# Antibody Fv designs against a Pseudomonas DUF2190 domain-containing protein

The surface that the Fv covered on this Pseudomonas DUF2190 domain-containing protein was a patch of short strand segments and adjoining loops. It was rich in glycine, alanine and valine, which leave backbone accessible, and also included a proline, a tyrosine and several polar side chains.

Target sequence: MATNYVSTGETTTLPAPTGGSVAGSPQVINDLAVMPLQSGSKGTLIVYRTGGNWSVPADAALKAGMKASVKAGALVLAGTADSAPYGKLLTDSVGGYAEVLIVQ

Starting Fv: VH: EVQLVESGGGLVQPGGSLRLSCAASGFTLSYYFIHWVRQAPGKGLEWVASIFDGVGFTYYADSVKGRFTISADTSKNTAYLQMNSLRAEDTAVYYCARDRSRPRFEYWGQGTLVTVSS VL: DIQMTQSPSSLSASVGDRVTITCRASQSIGNYLAWYQQKPGKAPKLLIYSASSLQSGVPSRFSGSRSGTDFTLTISSLQPEDFATYYCQQVYGNPLTFGQGTKVEIK

The predicted pose of the binder on its target:
Amino acid sequence: MATNYVSTGETTTLPAPTGGSVAGSPQVINDLAVMPLQSGSKGTLIVYRTGGNWSVPADAALKAGMKASVKAGALVLAGTADSAPYGKLLTDSVGGYAEVLIVQ
Amino acid sequence: EVQLVESGGGLVQPGGSLRLSCAASGFTLSYYFIHWVRQAPGKGLEWVASIFDGVGFTYYADSVKGRFTISADTSKNTAYLQMNSLRAEDTAVYYCARDRSRPRFEYWGQGTLVTVSS
Amino acid sequence: DIQMTQSPSSLSASVGDRVTITCRASQSIGNYLAWYQQKPGKAPKLLIYSASSLQSGVPSRFSGSRSGTDFTLTISSLQPEDFATYYCQQVYGNPLTFGQGTKVEIK
């Protein structure tokens, strides 16, 4: 019997990285794709979601089912310079927004 | 505290130009969509333009495309609406508003009046 | 473009009345709808977001609901400060569009 369970891992509390965190703005911390639940400056303990479907700013070329990276708080095409892998779209980008599933 | 303050409204002749400013405080502008919404005297609300400056997304209502340009200066935490080739129907109070994750415009400025008249 | 058909355009009501305002979207917008209150000379104030979620600081007499593409704002017991114009806004996508407004007046 596994006795090493800690939590579902659906949330985690981490100090905000350099540049801080903004609530609702998609972010990658090292390789962990997250959604900050609060805003805070570097070092502030923030609760992050590690999964879920989120409405966020998104490049107009993104379509449902595509993988996407994050840059500057928005979804961009995978492979965009200075971006990090984040998840997959559950909708097309419409009007500058899309729904993204965080995929680790 | 989050605040948005519009400025730059005034009286201008048809065909003229005007630049509106939306000065933001209490948050970093480039992490949010900033919208311009206008209201003609005695009329309803009309969305005009939006910017997400972090990656340069801009959107315009058809009624203003080619005449208005939305921009932002992150160093001044300020968004702008450059209005060219103004027409009488552009007469309105212009509000700026903020959203993050599909709009709920919980923060609005006080508005700035633009009057386009001979 | 997504059109928002708001009704009625105006209504008269007394303090204590139950007031219902509706918006219909021309296509599916999910729960991406907001309700605003606006008083003369003031910026709009957010009341309801995501069709039914009450904005912080807004009295609980305000509520929102959705049935398909039909959205309803309800004021359960109208108060003197509630006489204003109300707007719905679809926030699904650009162009962001508002309903035409409903003016709530003293009877």

All structures and effects on binding described here are predictions, and none was measured. Numbering is sequential along each chain, not an antibody scheme. Binder residues carry VH or VL, and unprefixed residues belong to the target. Each design was built on and compared with the best so far, called the reference, which was initially the starting Fv.

## VH S to H at position 101, VL L to W at position 96

VH S101, in CDR-H3, only grazed G24 and S55, and VL L96, in CDR-L3, had no lasting target contact. The design ranked better and became the reference.

VH H101 lay against G24, S25 and P57 and hydrogen-bonded to S25, the G24 backbone and, through its own backbone, S55. It displaced several contacts of VH R100. VL W96 covered G95 and Y97, while VH H35 gained packing and a hydrogen bond with Y97. The larger rings probably filled unused space, though their contributions could not be separated.

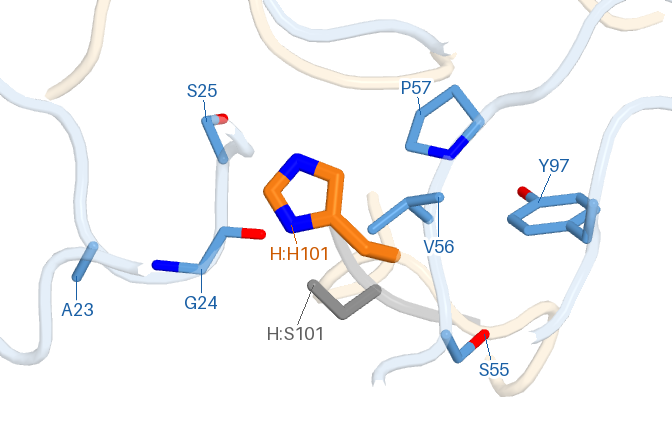
VH S to H at position 101 near G24, S25, S55 and P57, with the old side chain gray, the new one orange and target residues blue. In every panel, a dashed line is a polar contact in that particular model; the discussion ignores those that don't recur across predictions.

## VH Y to F at position 31, VL W to L at position 96

VH Y31, in CDR-H1, rested against V22, A72 and G73, and VL W96 against G95 and Y97. This pair of swaps underperformed in silico.

VH F31 kept the same partners, but VL L96 fell out of contact, VH H35 lost Y97 and VH Y59 lost G95. Removing the tryptophan therefore seemed the likelier cause.

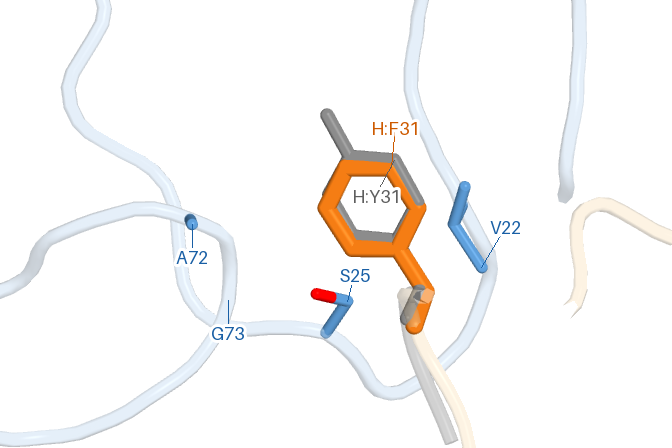
VH Y to F at position 31, beside V22, A72 and G73.

## VH D to E at position 99, VH R to N at position 102

Within CDR-H3, VH D99 touched and hydrogen-bonded to Y97, while VH R102 leaned on S55. The calculation strongly disfavored the design.

VH E99 still bonded to Y97, but VH N102 hardly reached S55, and again VH H35 lost Y97 and VH Y59 lost G95. The longer acid may have crowded the site, or asparagine may have been too short.

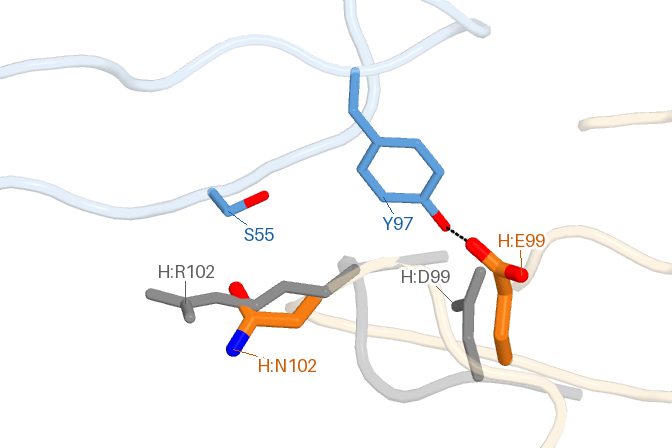
VH D to E at position 99 and R to N at position 102, with S55 and Y97.

## VH Y to R at position 31, VH F to S at position 33

VH Y31 covered V22, A72 and G73, and VH F33 spanned P57, G96 and Y97. With both CDR-H1 rings replaced, the design ranked far worse.

The complex could not be modelled reliably, so new contacts were unknown. Exchanging aromatic faces for a charge and a small polar group plausibly removed much of the nonpolar fit.

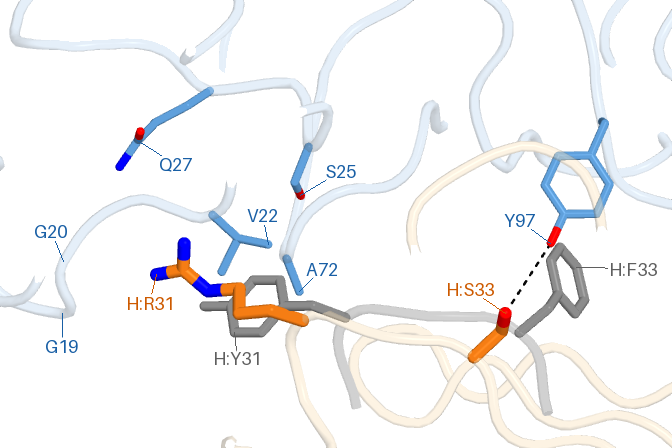
VH Y to R at position 31 and F to S at position 33, with V22, A72 and Y97.

## VH H to N at position 101, VH R to K at position 102

VH H101 engaged G24, S25, S55 and P57, and VH R102 touched S55. The design was disfavored by the calculation.

VH N101 made only a backbone hydrogen bond to Y97. VH K102 bonded to S55 through its backbone and lay against Y97, where VH H35 and VH D99 lost packing. Asparagine apparently could not replace the histidine ring, although the lysine may also have mattered.

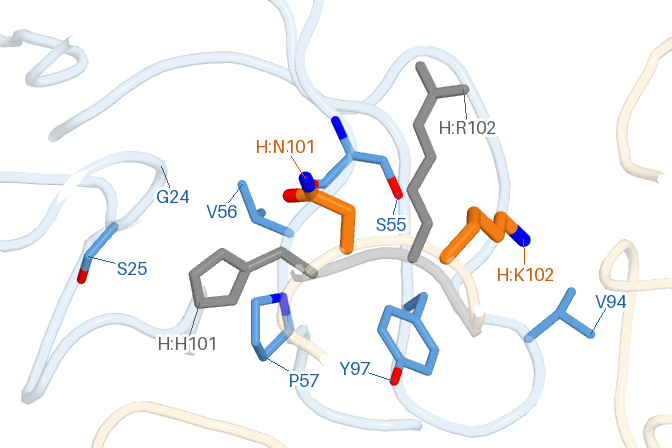
VH H to N at position 101 and R to K at position 102, with G24, S25, S55, P57 and Y97.

## VH F to Y at position 52, VH R to Y at position 104

VH F52, in CDR-H2, sat against P57, G73 and A74, whereas VH R104, in CDR-H3, made no persistent contact. The design outperformed the reference in silico and replaced it.

VH Y52 kept P57 and A74 and added hydrogen bonds to the backbone of A72 and G73. VH R102 now bonded to S55. The new hydroxyl likely suited the exposed loop backbone, but an indirect benefit from VH Y104, which stayed off the target, remained possible.

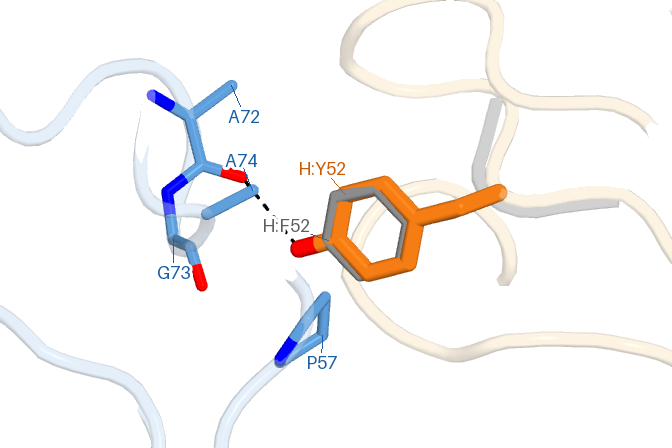
VH F to Y at position 52, beside P57, A72, G73 and A74.

## VH P to I at position 103, VL Y to P at position 32

VH P103, in CDR-H3, lay against Y97, and VL Y32, in CDR-L1, hydrogen-bonded to E99. Together the swaps ranked worse.

VH I103 still touched Y97, but VL P32 had no hydroxyl to offer E99 and lost contact. That missing bond was one plausible cost. Removing proline from one loop and adding it to another could also have altered their shapes.

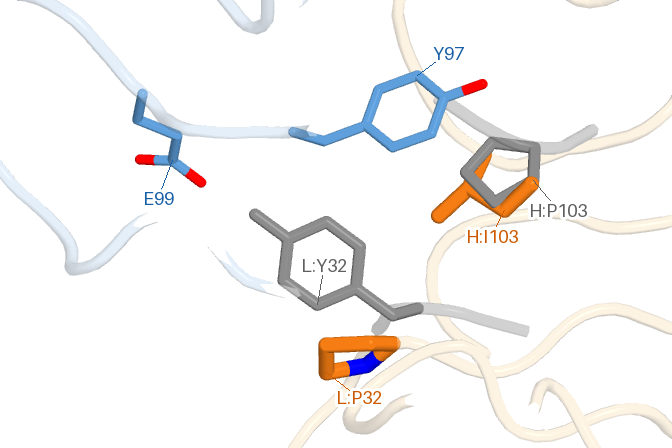
VH P to I at position 103 and VL Y to P at position 32, with Y97 and E99.

## VH P to M at position 103, VL N to Q at position 94

VH P103 contacted Y97, and VL N94, in CDR-L3, contacted G95. The resulting design underperformed in silico.

VH M103 retained Y97, while VL Q94 only brushed G95. VH R102 gained contacts with V94 and Y97, but VH H35 lost its bond to Y97 and VH Y59 lost G95 and G96. The longer, more flexible side chains may have unsettled this region.

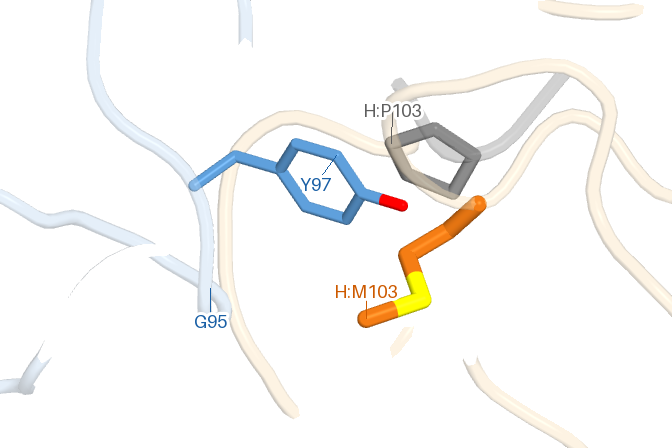
VH P to M at position 103, near G95 and Y97.

## VH R to K at position 102, VL W to Y at position 96

VH R102 hydrogen-bonded to S55, and VL W96 covered G95 and Y97. The calculation disfavored these conservative swaps.

VH K102 touched S55 without bonding. VL Y96 traded the tryptophan's packing for a hydrogen bond to the G95 backbone, and VH Y59 lost its bond to G96. The new polar contact seemingly did not make up for these losses.

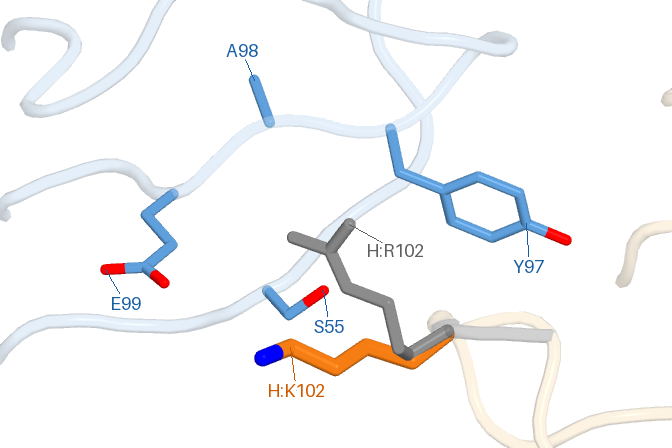
VH R to K at position 102, with S55, Y97 and E99.

## VH Y to I at position 31, VL Y to M at position 92

VH Y31 met V22, A72 and G73, while VL Y92, in CDR-L3, skimmed V94. The design ranked about level with the reference, which was retained.

VH I31 touched only A72, and VL M92 remained marginal. VH Y32 lost V22, and VH H101 exchanged its S25 bond and P57 contact for a bond to the A23 backbone. Gains by VH V55 at V76 and VH F57 at A74 may have compensated. Neither replaced tyrosine appeared essential.

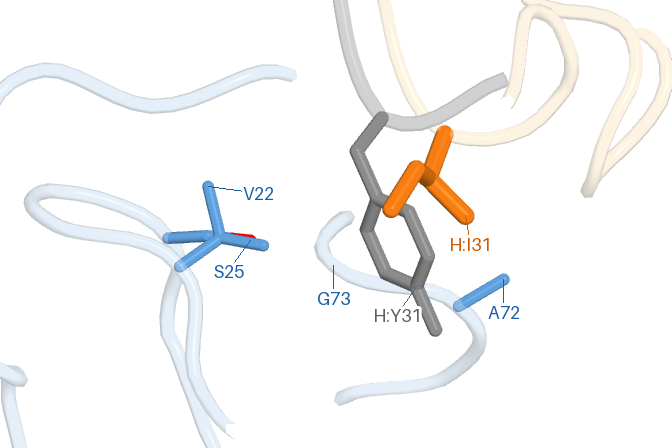
VH Y to I at position 31, beside V22, A72 and G73.

## VH Y to L at position 32, VH F to Y at position 33

VH Y32 rested on V22, next to VH F33 on P57, G96 and Y97. This design ranked worse.

VH L32 lost the target. VH Y33 kept the phenylalanine's partners and added a bond to the G96 backbone, but VH H101 lost its S25 bond and P57 contact. Either the vacated V22 surface or crowding by the hydroxyl could have been responsible.

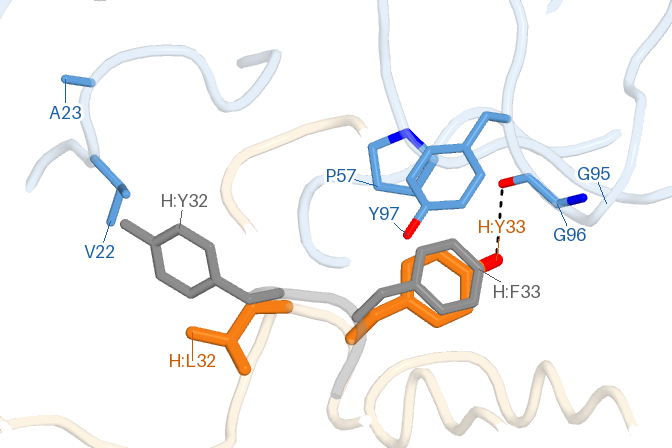
VH Y to L at position 32 and F to Y at position 33, with V22, P57, G96 and Y97.

## VH P to L at position 103, VL Y to F at position 92

VH P103 sat against Y97, and VL Y92 made only glancing contact with V94. The pair underperformed in silico by a wide margin.

VH L103 kept Y97 and VL F92 settled onto V94, yet VH H35 lost its Y97 bond and VH Y59 lost G95 and G96. Isoleucine, methionine and leucine had all reached Y97 in poorer designs, suggesting that proline mattered for loop shape, though it was never swapped alone.

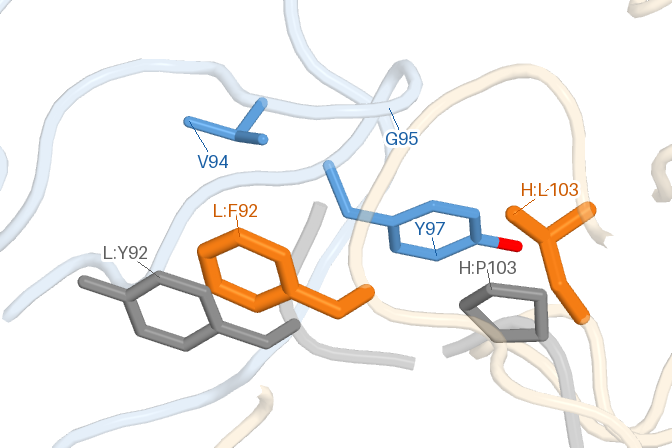
VH P to L at position 103 and VL Y to F at position 92, with V94, G95 and Y97.

## VH F to Y at position 33, VL W to Y at position 96

VH F33 touched P57, G96 and Y97, and VL W96 touched G95 and Y97. The design was disfavored by the calculation.

Both tyrosines contacted Y97, with VH Y33 bonding to the G96 backbone and VL Y96 to that of G95. However, VL Y96 no longer lay against G95, and VH H101 again lost P57. Close ring packing seemed to matter more here than extra hydrogen bonds.

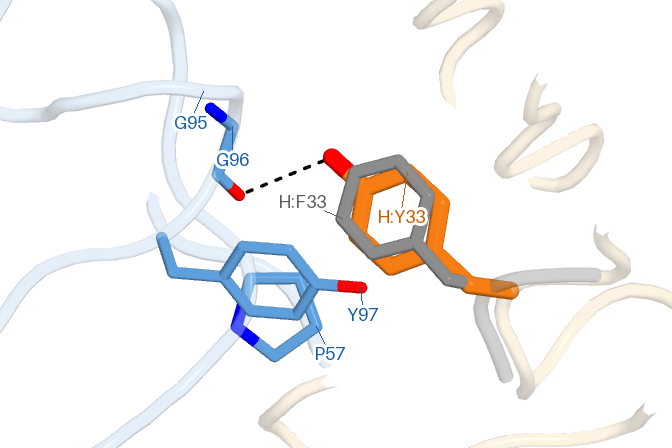
VH F to Y at position 33, beside P57, G96 and Y97.

## VH Y to F at position 52, VH H to S at position 101

VH Y52 touched P57 and A74 and bonded to the A72 and G73 backbone, while VH H101 engaged G24, S25, S55 and P57. Restoring both starting residues gave a design that ranked worse.

VH F52 packed without hydrogen bonding, and VH S101 reached only S55. Since VH Y104 and VL W96 remained, the result supported a contribution from at least one of the reverted positions.

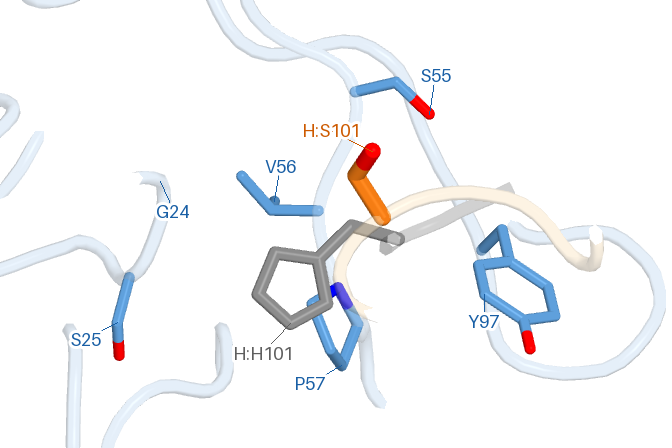
VH H to S at position 101, with G24, S25, S55 and P57.

## VH Y to H at position 32, VH Y to I at position 52

VH Y32 contacted V22, and VH Y52 bridged P57 and the stretch from A72 to A74. The calculation heavily disfavored these swaps.

VH H32 scarcely met V22, and VH I52 kept only P57. VH Y31 also lost G73, and VH H101 lost P57. Lacking both ring and hydroxyl, isoleucine probably left that stretch poorly held, with the weakened V22 contact perhaps adding to the cost.

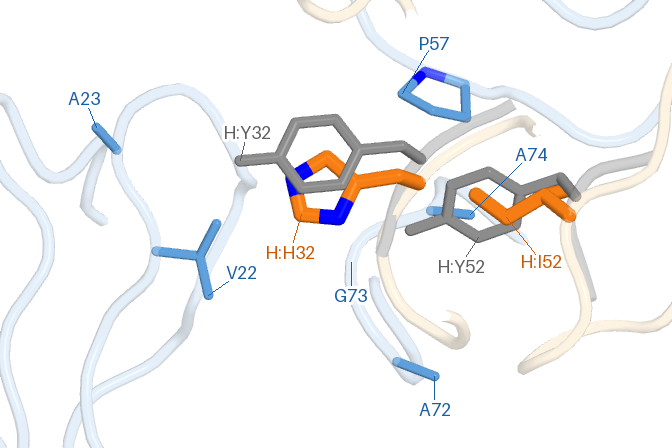
VH Y to H at position 32 and Y to I at position 52, with V22, P57, A72, G73 and A74.

## VH R to N at position 100, VL G to R at position 30

Neither VH R100, in CDR-H3, nor VL G30, in CDR-L1, held a consistent target contact in the reference. The design was favored by the calculation and became the new reference.

VH N100 stayed off the target, and VL R30 lightly touched E99. VH H35 regained packing with Y97, VL W96 added V94, and VH R102 went from bonding to S55 to resting on it. Attraction between VL R30 and E99 may have helped, but the contacts did not clearly explain the gain.

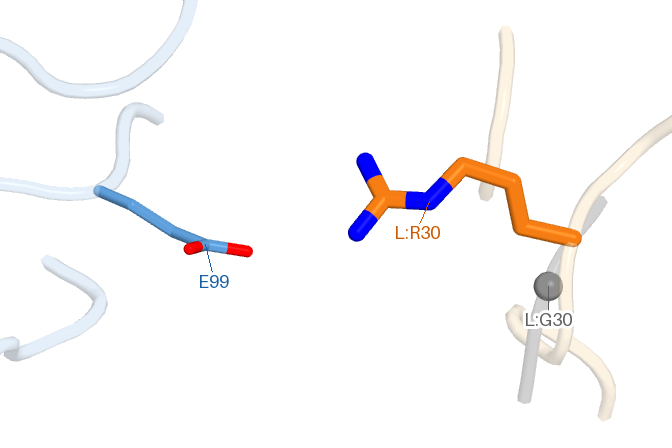
VL G to R at position 30, near E99.

## VH Y to R at position 31, VH Y to S at position 59

VH Y31 covered V22, A72 and G73. VH Y59, in CDR-H2, lay over G95 and G96 and bonded to the G96 backbone. The design ranked far worse.

VH R31 kept V22 and A72 and bonded to the A72 backbone, but VH S59 made no lasting contact, and VL W96 lost V94. Uncovering the glycines was a likely cost. Arginine at VH position 31 also remained suspect, having appeared in another much poorer design.

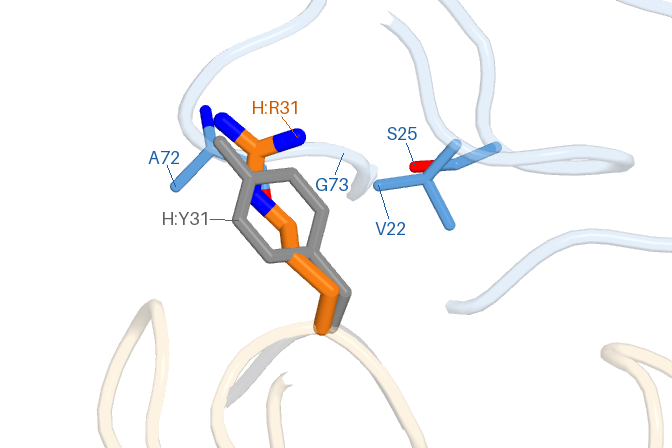
VH Y to R at position 31, beside V22, A72 and G73.

## VH H to I at position 35, VH F to M at position 57

VH H35, in CDR-H1, touched and hydrogen-bonded to Y97, and VH F57, in CDR-H2, covered A58, D59 and A74. These swaps underperformed in silico.

VH I35 lost the target, while VH M57 touched only P57 and A58. VH H101 shifted its contacts, and VH R102 lost S55. The missing Y97 bond plausibly contributed, as its loss had accompanied several poorer designs, but reduced coverage by the methionine could have mattered too.

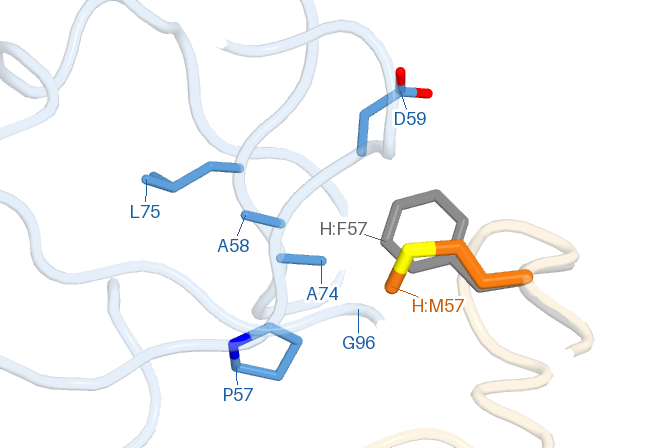
VH F to M at position 57, with P57, A58, D59 and A74.

## The final design and what the target wants

The best design carried VH Y52, VH N100, VH H101, VH Y104, VL R30 and VL W96. It ranked far better than the start, and its interface was predicted with confidence.

Final Fv: VH: EVQLVESGGGLVQPGGSLRLSCAASGFTLSYYFIHWVRQAPGKGLEWVASIYDGVGFTYYADSVKGRFTISADTSKNTAYLQMNSLRAEDTAVYYCARDNHRPYFEYWGQGTLVTVSS VL: DIQMTQSPSSLSASVGDRVTITCRASQSIRNYLAWYQQKPGKAPKLLIYSASSLQSGVPSRFSGSRSGTDFTLTISSLQPEDFATYYCQQVYGNPWTFGQGTKVEIK

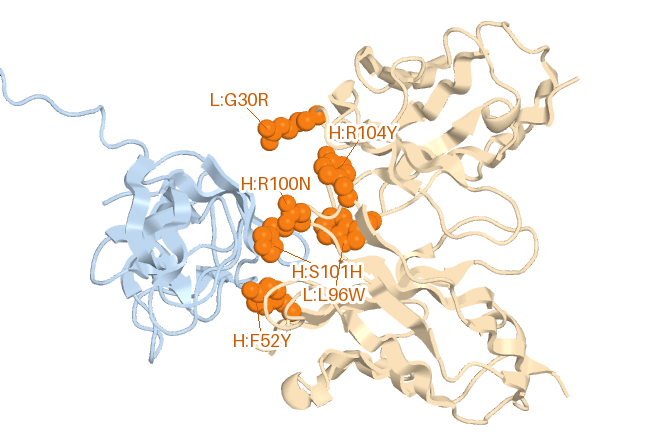
The whole final complex, with the target pale blue, the binder pale orange and side chains that differ from the start as orange spheres.

The predictions favored enclosing Y97 and covering the neighboring glycines with rings. VH H35 and VH D99 supplied hydrogen bonds to Y97, VH F33 and VH P103 supplied packing, and VL W96 and VH Y59 covered the loop from V94 to G96.

Around P57, they favored rings that could also hydrogen-bond: VH Y52 toward the A72 and G73 backbone, and VH H101 toward S25. The rim was best served by aromatics at VH positions 32 and 57, arginine at VH position 102 beside S55, and VL Y32, possibly aided by VL R30, at E99. VH position 31 and VL position 92 tolerated aliphatic side chains in one design.

The calculation disfavored designs that shrank the central rings, replaced VH P103, put arginine at VH position 31, or placed tyrosine at VH position 33 or VL position 96 despite the added hydrogen bonds. Because every swap was tested with a partner, these preferences remained inferences for any single position.